Q: The target is a ketosteroid isomerase-like protein from Actinomycetes.

Target sequence: MNRATEALFERYHAAWVGHDPDAIAGMHSVGSVFHVHTGQEPAHGREAIRQSAAHVFELVPDLGFEPVSLRVGEDYWVAEWKMTGTTSAGVPVEIDLVDVVSVEDGLVAGKQSYVDGAAMRAAMGG

Starting binder sequence: SNFSPETKKIAKEILEMFKKDGLEGAKEFLKKQKEAVKNSKQAVKELKIVKASLSMEAVREKQRNQ

This is the structural model for those sequences.
Amino acid sequence: MNRATEALFERYHAAWVGHDPDAIAGMHSVGSVFHVHTGQEPAHGREAIRQSAAHVFELVPDLGFEPVSLRVGEDYWVAEWKMTGTTSAGVPVEIDLVDVVSVEDGLVAGKQSYVDGAAMRAAMGG
Amino acid sequence: SNFSPETKKIAKEILEMFKKDGLEGAKEFLKKQKEAVKNSKQAVKELKIVKASLSMEAVREKQRNQ
């Protein structure tokens, strides 16, 4: 059954909603990778992941996520979101995305975020 | 969860209202609670997390019923 992975999902999502980069990084494994597919390089390891999350919260101080769907397996989840908010420059954020997350030993081993690139460029600039 | 005792109590009440009155009733109660604690940044943050959990439960319920 997928109960442990569902529990991790709930804690991990709560850390993102709460804008808590330390909690996020602590739920990633030491060798974990967080890759937002917008032409950026992947963030490798807990500190790079913490910094990446902290940066997004600085850019979008009211960042939130509206859920669209969730599929949880024994060692993965796939979640569709509408990412919402307003950038610090006042630009509206409304970005469709899907996260593909792998789980190993009760920690996030990898997170691939596939985003609407046009919406990302419109919100964050180039 | 490291929610304050006050937020834990509110979260429990919201879950009961969701079971009884559905998502819209729970959202309206949450809106009133967020206004009541608006001067506490920690309480506002905690209630955002409660709202996110409520929204996800609504999605899970929809998927179960398909």
């Amino acid at each position: 059954m997928n109960r442990a992975t569902e529990a991790l999902f709930e804690r991990y999502h709560a850390a993102w909603v709460g804008h808590d980069p330390d909690a996020i990084a602590g739920m990633h494994s030491v060798g974990s990778v967080f890759h937002v597919h917008t032409g950026q390089e992947p963030a490798h390891g807990r500190e790079a992941i913490r910094q990446s999350a902290a940066h997004v919260f600085e850019l979008v101080p009211d960042l939130g996520f509206e859920p669209v769907s969730l599929r949880v397996g024994e060692d993965y989840w796939v979640a569709e979101w509408k990412m919402t908010g307003t950038t610090s420059a006042g630009v509206p954020v409304e970005i469709d995305l899907v996260d593909v997350v792998s789980v190993e030993d009760g920690l996030v081993a990898g997170k691939q975020s596939y985003v609407d690139g046009a919406a990302m460029r419109a919100a964050m600039g180039g | 969860s490291n929610f304050s005792p006050e937020t834990k109590k509110i979260a429990k009440e919201i879950l009961e209202m969701f079971k009884k009155d559905g998502l819209e009733g729970a959202k309206e109660f949450l809106k009133k609670q967020k206004e009541a604690v608006k001067n506490s940044k920690q309480a506002v943050k905690e209630l955002k997390i409660v709202k996110a959990s409520l929204s996800m439960e609504a999605v899970r319920e929809k998927q179960r019923n398909q």

A: All structures and changes in binding here are computed predictions, not measurements.

Q: How does the binder mutant Lys45→His/Arg60→Ser compare with the start?

A: Predicted affinity falls. Both positions lie on the binder's third helix. Lys45 rests against target Gly18 and hydrogen-bonds to its backbone, while Arg60 forms a salt bridge with target Glu10. The shorter replacements probably cannot keep those links, and the mutant has no reliable placement on the target. The start remains the parent sequence, the one that receives further mutations.

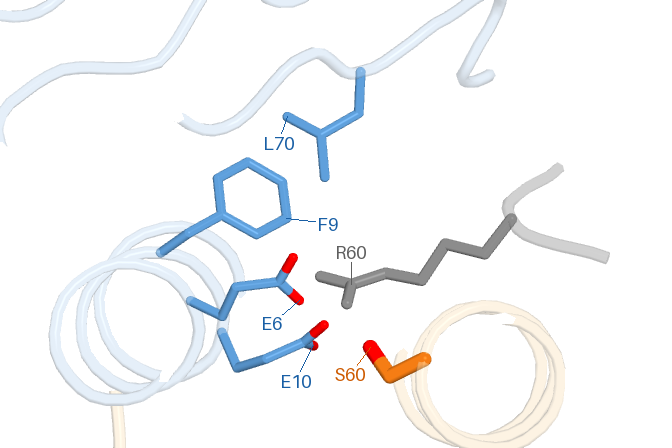
Arg60→Ser overlaid on the parent's pose near target Glu10 and Leu70, with the old side chain gray, the new one orange and target residues blue. These views use one predicted model apiece and draw its polar contacts as dashes; the text counts only contacts that most of the models share.

Q: What about Gln42→Glu/Met56→Val?

A: This pair is disfavored by the calculation. On the third helix, Gln42 makes no lasting contact, but Met56 nestles among target Phe9, Pro67, Leu70 and Trp81. Valine may fill that hydrophobic patch less well, though the mutant's binding position is uncertain.

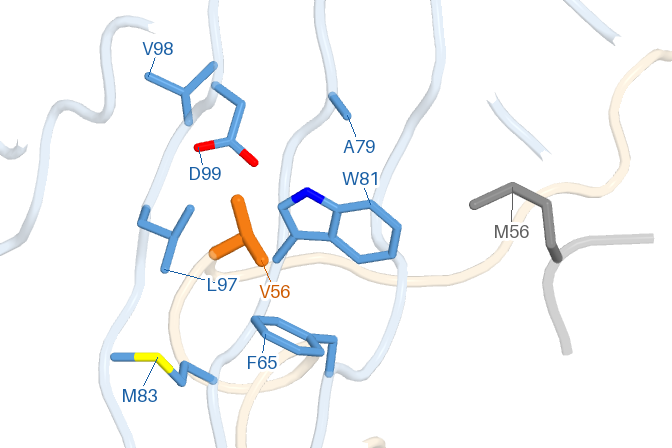
Met56→Val overlaid on the parent's pose, with target residues including Phe65, Trp81 and Met83.

Q: And Met56→Val alone?

A: Computed binding goes down, so this mutation is unfavorable in the starting sequence even without Glu42. No dependable binding mode emerges. Valine is shorter than methionine and less suited to a helix, and either property could matter in this background.

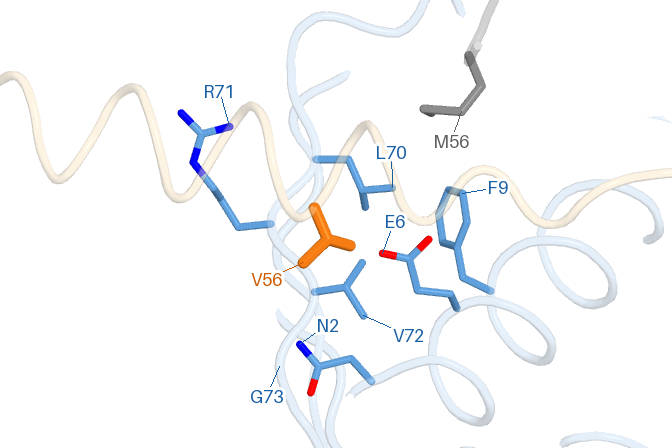
Met56→Val overlaid on the parent's pose, with target residues including Glu6, Phe9 and Leu70.

Q: What does Val44→Ser/Arg60→Ser do?

A: It is expected to reduce affinity. Val44, on the third helix, has no regular partner on the target, whereas a serine at 60 gives up the charge that pairs with target Glu10. That is a plausible cause, but the complex is poorly defined and the effects cannot be separated.

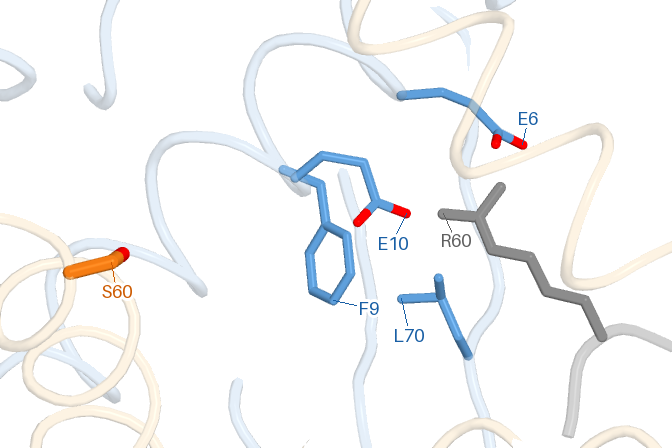
Arg60→Ser overlaid on the parent's pose near target Glu6, Phe9, Glu10 and Leu70.

Q: How does Lys45→Ala fare?

A: The modelled interaction gets weaker, and the binder's placement becomes unreliable. Alanine has neither lysine's reach nor its amino group, so losing the hydrogen bond to the backbone of target Gly18 is a likely reason.

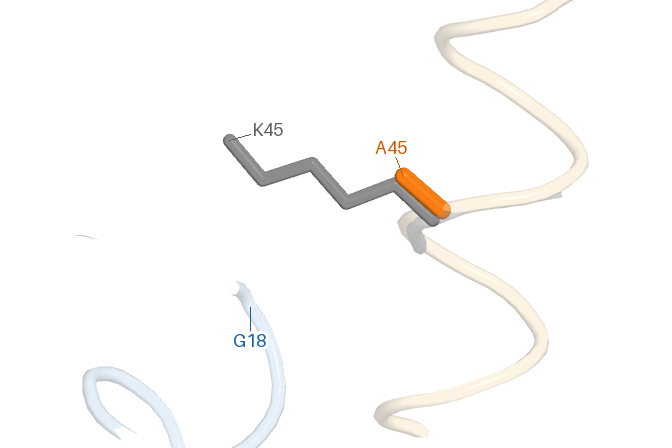
Lys45→Ala overlaid on the parent's pose beside target Gly18.

Q: What happens with Lys48→Val/Arg60→Lys?

A: Predicted affinity drops, with no well-defined complex. On the third helix, Lys48 only grazes target Val17. Lysine at 60 keeps the positive charge, so arginine's longer reach toward target Glu10 may matter, but the valine at 48 could also be responsible.

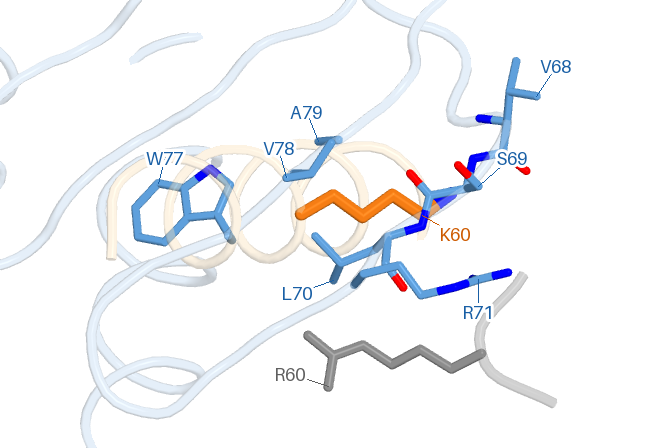
Arg60→Lys overlaid on the parent's pose, with target residues including Ser69, Leu70 and Arg71.

Q: And Val37→Arg?

A: Predicted affinity rises sharply, and this mutant becomes the parent sequence. Position 37 is on the second helix, and neither valine nor arginine there makes a persistent contact with the target, so contacts do not explain the gain. Trading a branched hydrophobic residue for a charged, helix-friendly one might help the binder's own fold.

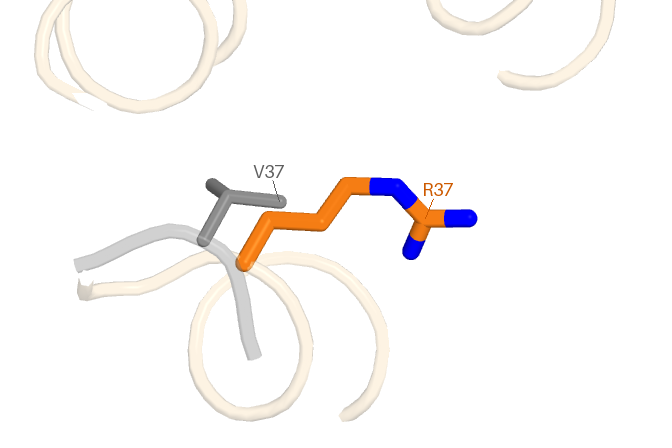
Val37→Arg, with no target residue close enough to be drawn.

Q: What does Lys34→Met/Met56→Val do on that background?

A: Computed binding is about unchanged, so the parent sequence stays. Position 34, on the second helix, does not engage the target with either residue. Val56 keeps target Phe9, Pro67 and Trp81 but loses Leu70, and binder Ile49 loses target Gly18. Valine may be easier to tolerate with Arg37 present, or Met34 may offset its cost.

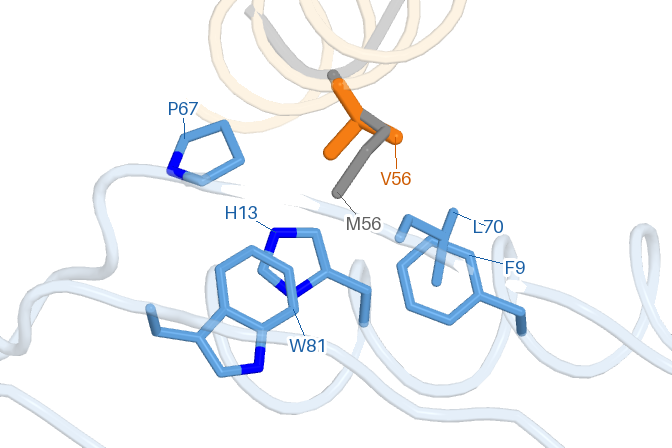
Met56→Val among target Phe9, His13, Pro67, Leu70 and Trp81.

Q: How about Ile14→Gly/Met56→Val?

A: The calculation favors this mutant, which becomes the parent sequence. Val56 again meets target Phe9, Pro67 and Trp81 without Leu70. Position 14, on the first helix, has no stable contact before or after. The contacts offer no reason for the improvement, and glycine usually destabilizes helices, so this makes a poor general rule.

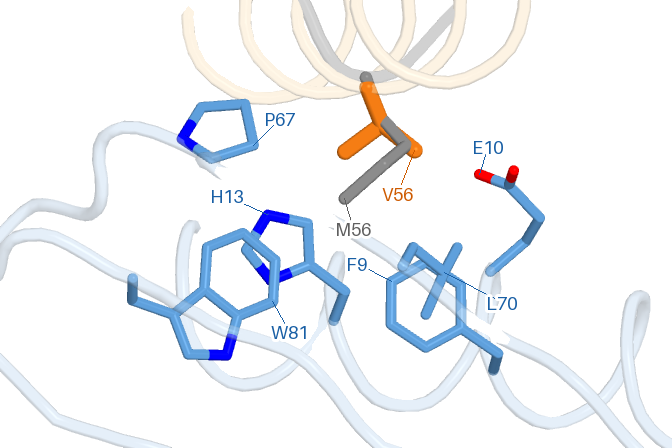
Met56→Val with target residues including Phe9, Pro67, Leu70 and Trp81.

Q: What is the result for Glu57→Leu?

A: The modelled interaction gets much weaker, and the binder can no longer be placed with confidence. Glu57, on the third helix, has no consistent target contact, so the cause is unclear. Its charge may support the binder's structure, or a leucine there may encourage a different packing.

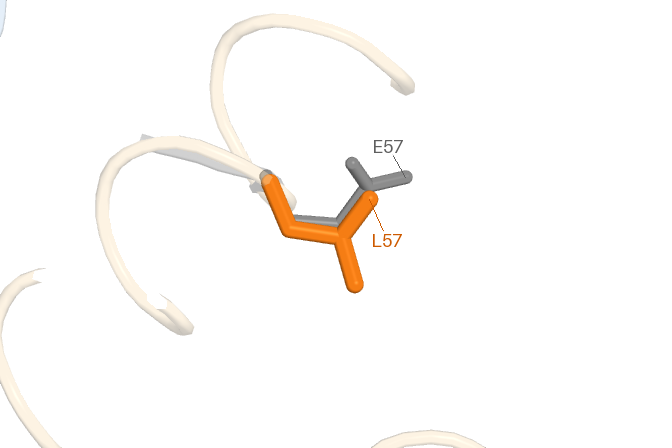
Glu57→Leu, with no target residue near enough to be shown.

Q: And Ile49→Trp/Val56→Tyr?

A: Predicted affinity falls steeply. In the parent sequence, third-helix Ile49 lies against target Ala14, Val17 and Gly18, and Val56 against target Phe9, Pro67 and Trp81. The aromatic replacements may be too bulky for these surfaces, but there is no trustworthy pose to show whether one or both are at fault.

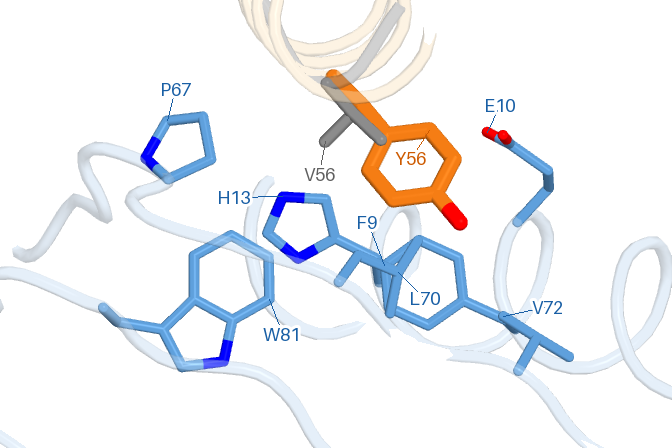
Val56→Tyr overlaid on the parent's pose near target Phe9, Pro67, Leu70 and Trp81.

Q: What does Gln63→Met do?

A: It is expected to reduce affinity greatly. Gln63, near the end of the third helix, contacts target Ser69 and hydrogen-bonds to the backbone of Leu70. Methionine touches Leu70 but cannot replace that bond. The binder shifts: its Ile49 loses target Ala14, and its Val56 loses target Pro67 and Trp81. Binder Arg60 regains the salt bridge to target Glu10, which this parent lacks, but that seems not to compensate. The glutamine probably helps hold the helix in register.

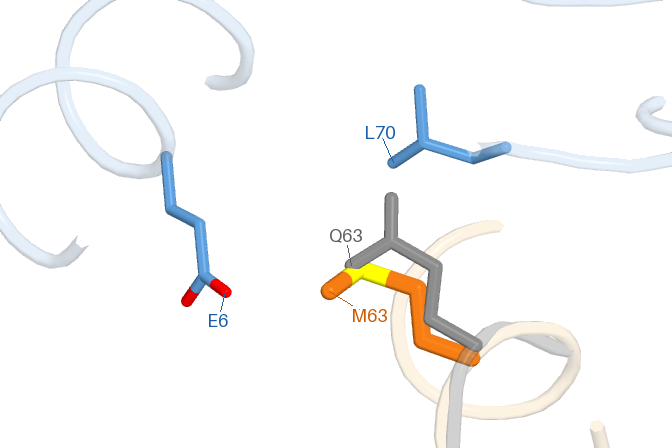
Gln63→Met near target Glu6 and Leu70, with the parent binder laid onto the mutant's pose.

Q: How does Lys45→Ala/Ile49→Ser compare?

A: Computed binding goes far down, and the binder moves on the target. Ala45 gives up lysine's contact with target Gly18, and Ser49 merely brushes target Ala14 and Val17, where isoleucine covers both along with Gly18. Small side chains seem to leave this target helix without enough nonpolar surface to lean on.

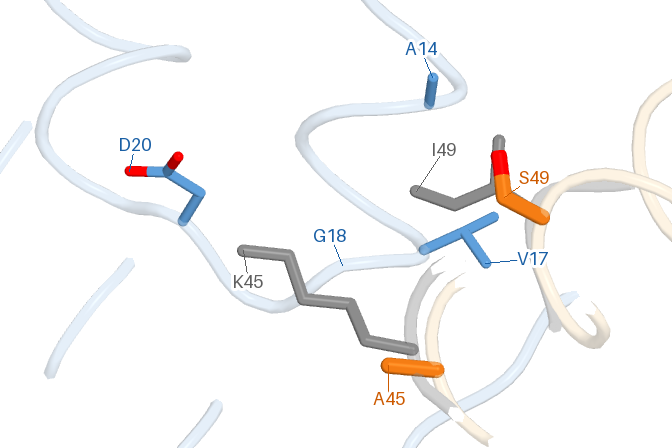
Lys45→Ala/Ile49→Ser opposite target Ala14, Val17, Gly18 and Asp20.

Q: What about Lys34→Met/Val56→Leu?

A: The modelled interaction gets stronger, making this the new parent sequence. Met34 has no steady partner on the target, and Leu56 meets the same Phe9, Pro67 and Trp81 as valine. Elsewhere, binder Lys27 and Arg60 gain salt bridges to target Glu66 and Glu10 respectively, and binder Val59 reaches target Val68. Binder Ile49 loses target Gly18, and Arg60 leaves target Leu70. Leucine's size and helical preference may seat the helix better, but neither mutation is tested alone.

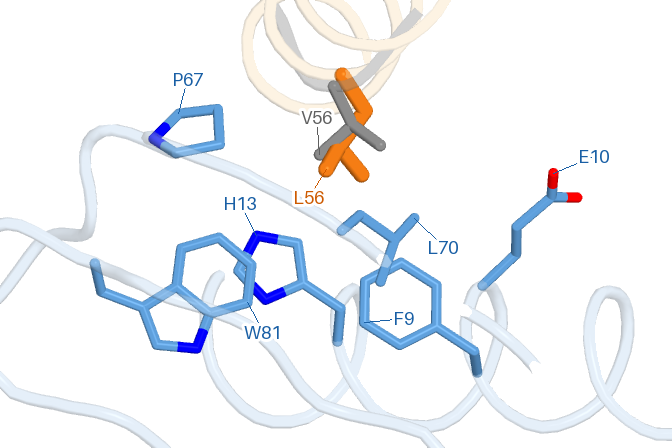
Val56→Leu with target residues including Phe9, Pro67 and Trp81.

Q: And Lys48→Arg?

A: It is disfavored by the calculation. Lysine skims target Val17, and arginine skims both Val17 and His19. Such marginal contacts do not account for the decline, though it shows that keeping the charge does not guarantee a neutral swap.

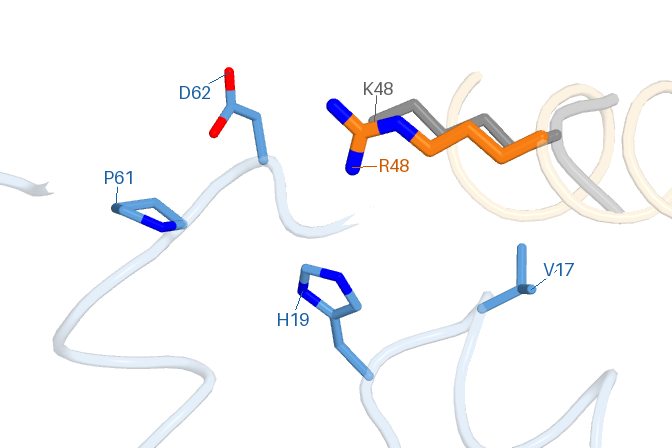
Lys48→Arg near target Val17, His19, Pro61 and Asp62.

Q: What happens with Met34→Lys/Arg60→Leu?

A: Predicted affinity falls. Leu60 exchanges the salt bridge with target Glu10 for a nonpolar contact with target Leu70, while position 34 still makes no lasting contact. The charge pair may be worth more than the packing, although restoring Lys34 could contribute.

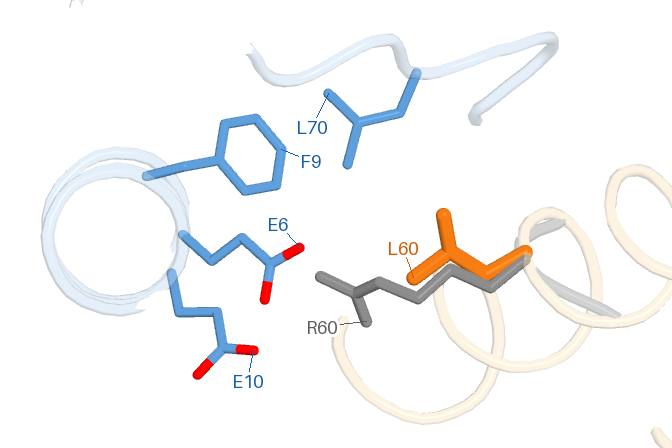
Arg60→Leu near target Glu6, Phe9, Glu10 and Leu70.

Q: How does Ser55→Glu fare?

A: Computed binding stays about level, and the parent sequence is kept. Either residue at this third-helix position sits against target Pro67. The salt bridge from binder Lys27 to target Glu66 disappears, suggesting that it is not essential.

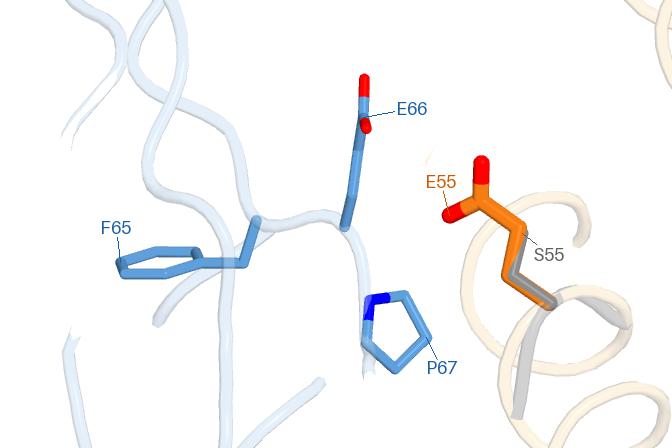
Ser55→Glu beside target Phe65, Glu66 and Pro67.

Q: And Ser55→Tyr/Arg60→His?

A: The calculation strongly disfavors this pair. Tyr55 contacts target Glu66 as well as Pro67, and binder Gln63 gains a hydrogen bond to target Arg71. However, His60 loses the bridge to target Glu10 and only grazes Leu70, and binder Lys27 parts from target Glu66. The lost charge pairing may outweigh the additions, though tyrosine's bulk could also hurt.

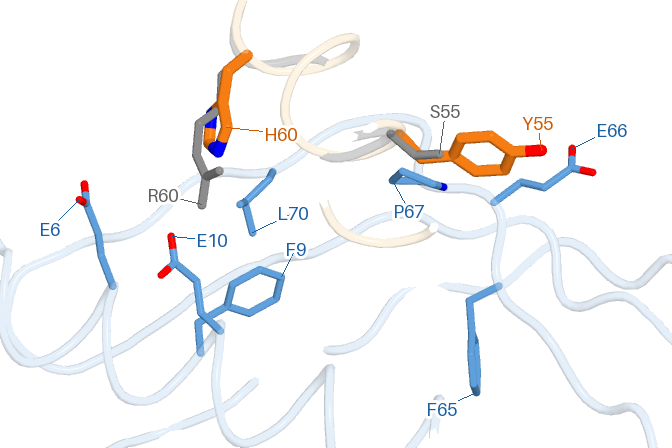
Ser55→Tyr/Arg60→His with target residues including Glu10, Glu66, Pro67 and Leu70.

Q: What does Lys48→Tyr/Ala52→Lys do?

A: The modelled interaction becomes far weaker, with no reliable binding position. In the parent sequence, third-helix Ala52 sits against target Val17, which Lys48 touches only lightly. A long, charged lysine probably fits poorly where a methyl group meets a hydrophobic residue, but Tyr48 may share the blame.

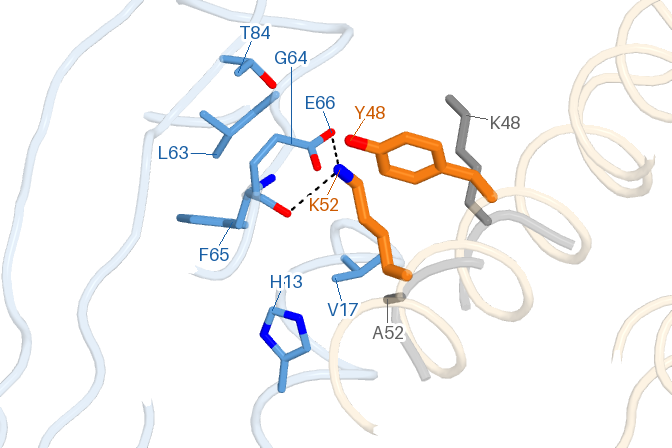
Lys48→Tyr/Ala52→Lys with target residues including His13, Val17 and Phe65.

Q: Which design ranks best overall?

A: It is the mutant carrying Ile14→Gly/Lys34→Met/Val37→Arg/Met56→Leu. Its predicted affinity is far above that of the start, and its interface is modelled with confidence.

Its sequence: SNFSPETKKIAKEGLEMFKKDGLEGAKEFLKKQMEARKNSKQAVKELKIVKASLSLEAVREKQRNQ

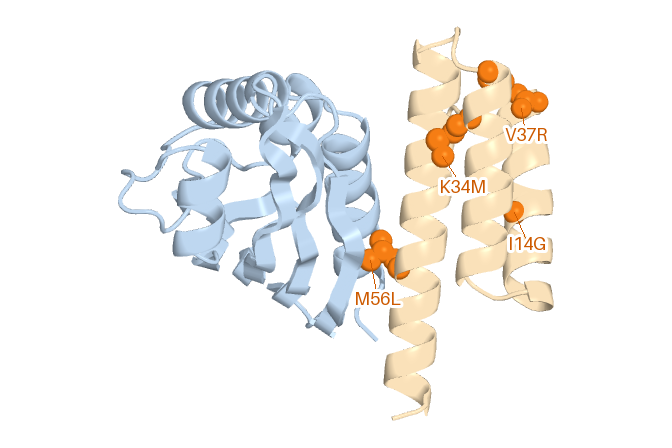
The whole final complex, with the target pale blue, the binder pale orange and side chains that differ from the start as orange spheres.

Q: What does this target want from a binder?

A: The predictions favor a helix with a compact nonpolar face and polar anchors toward its ends. Binder Ile49 covers target Ala14 and Val17, with a small Ala52 also against Val17. Position 56 takes an aliphatic residue, leucine in the best design, against target Phe9, Pro67 and Trp81, and binder Val59 lies along target Pro67 to Ser69.

Around that face, the predictions favor Lys45 by target Gly18, Arg60 paired with target Glu10, and Gln63 bonded to the backbone of target Leu70. Position 55 accepts serine or glutamate, and the bridge from Lys27 to target Glu66 looks optional. Arg37 and Glu57 are preferred despite having no stable target contact.

The calculation disfavors methionine at 63, alanine at 45, arginine at 48 and leucine at 57. On the less direct evidence of paired mutations, it also disfavors replacing Arg60, shrinking Ile49, putting lysine at 52, or placing large aromatics at 49 and 56.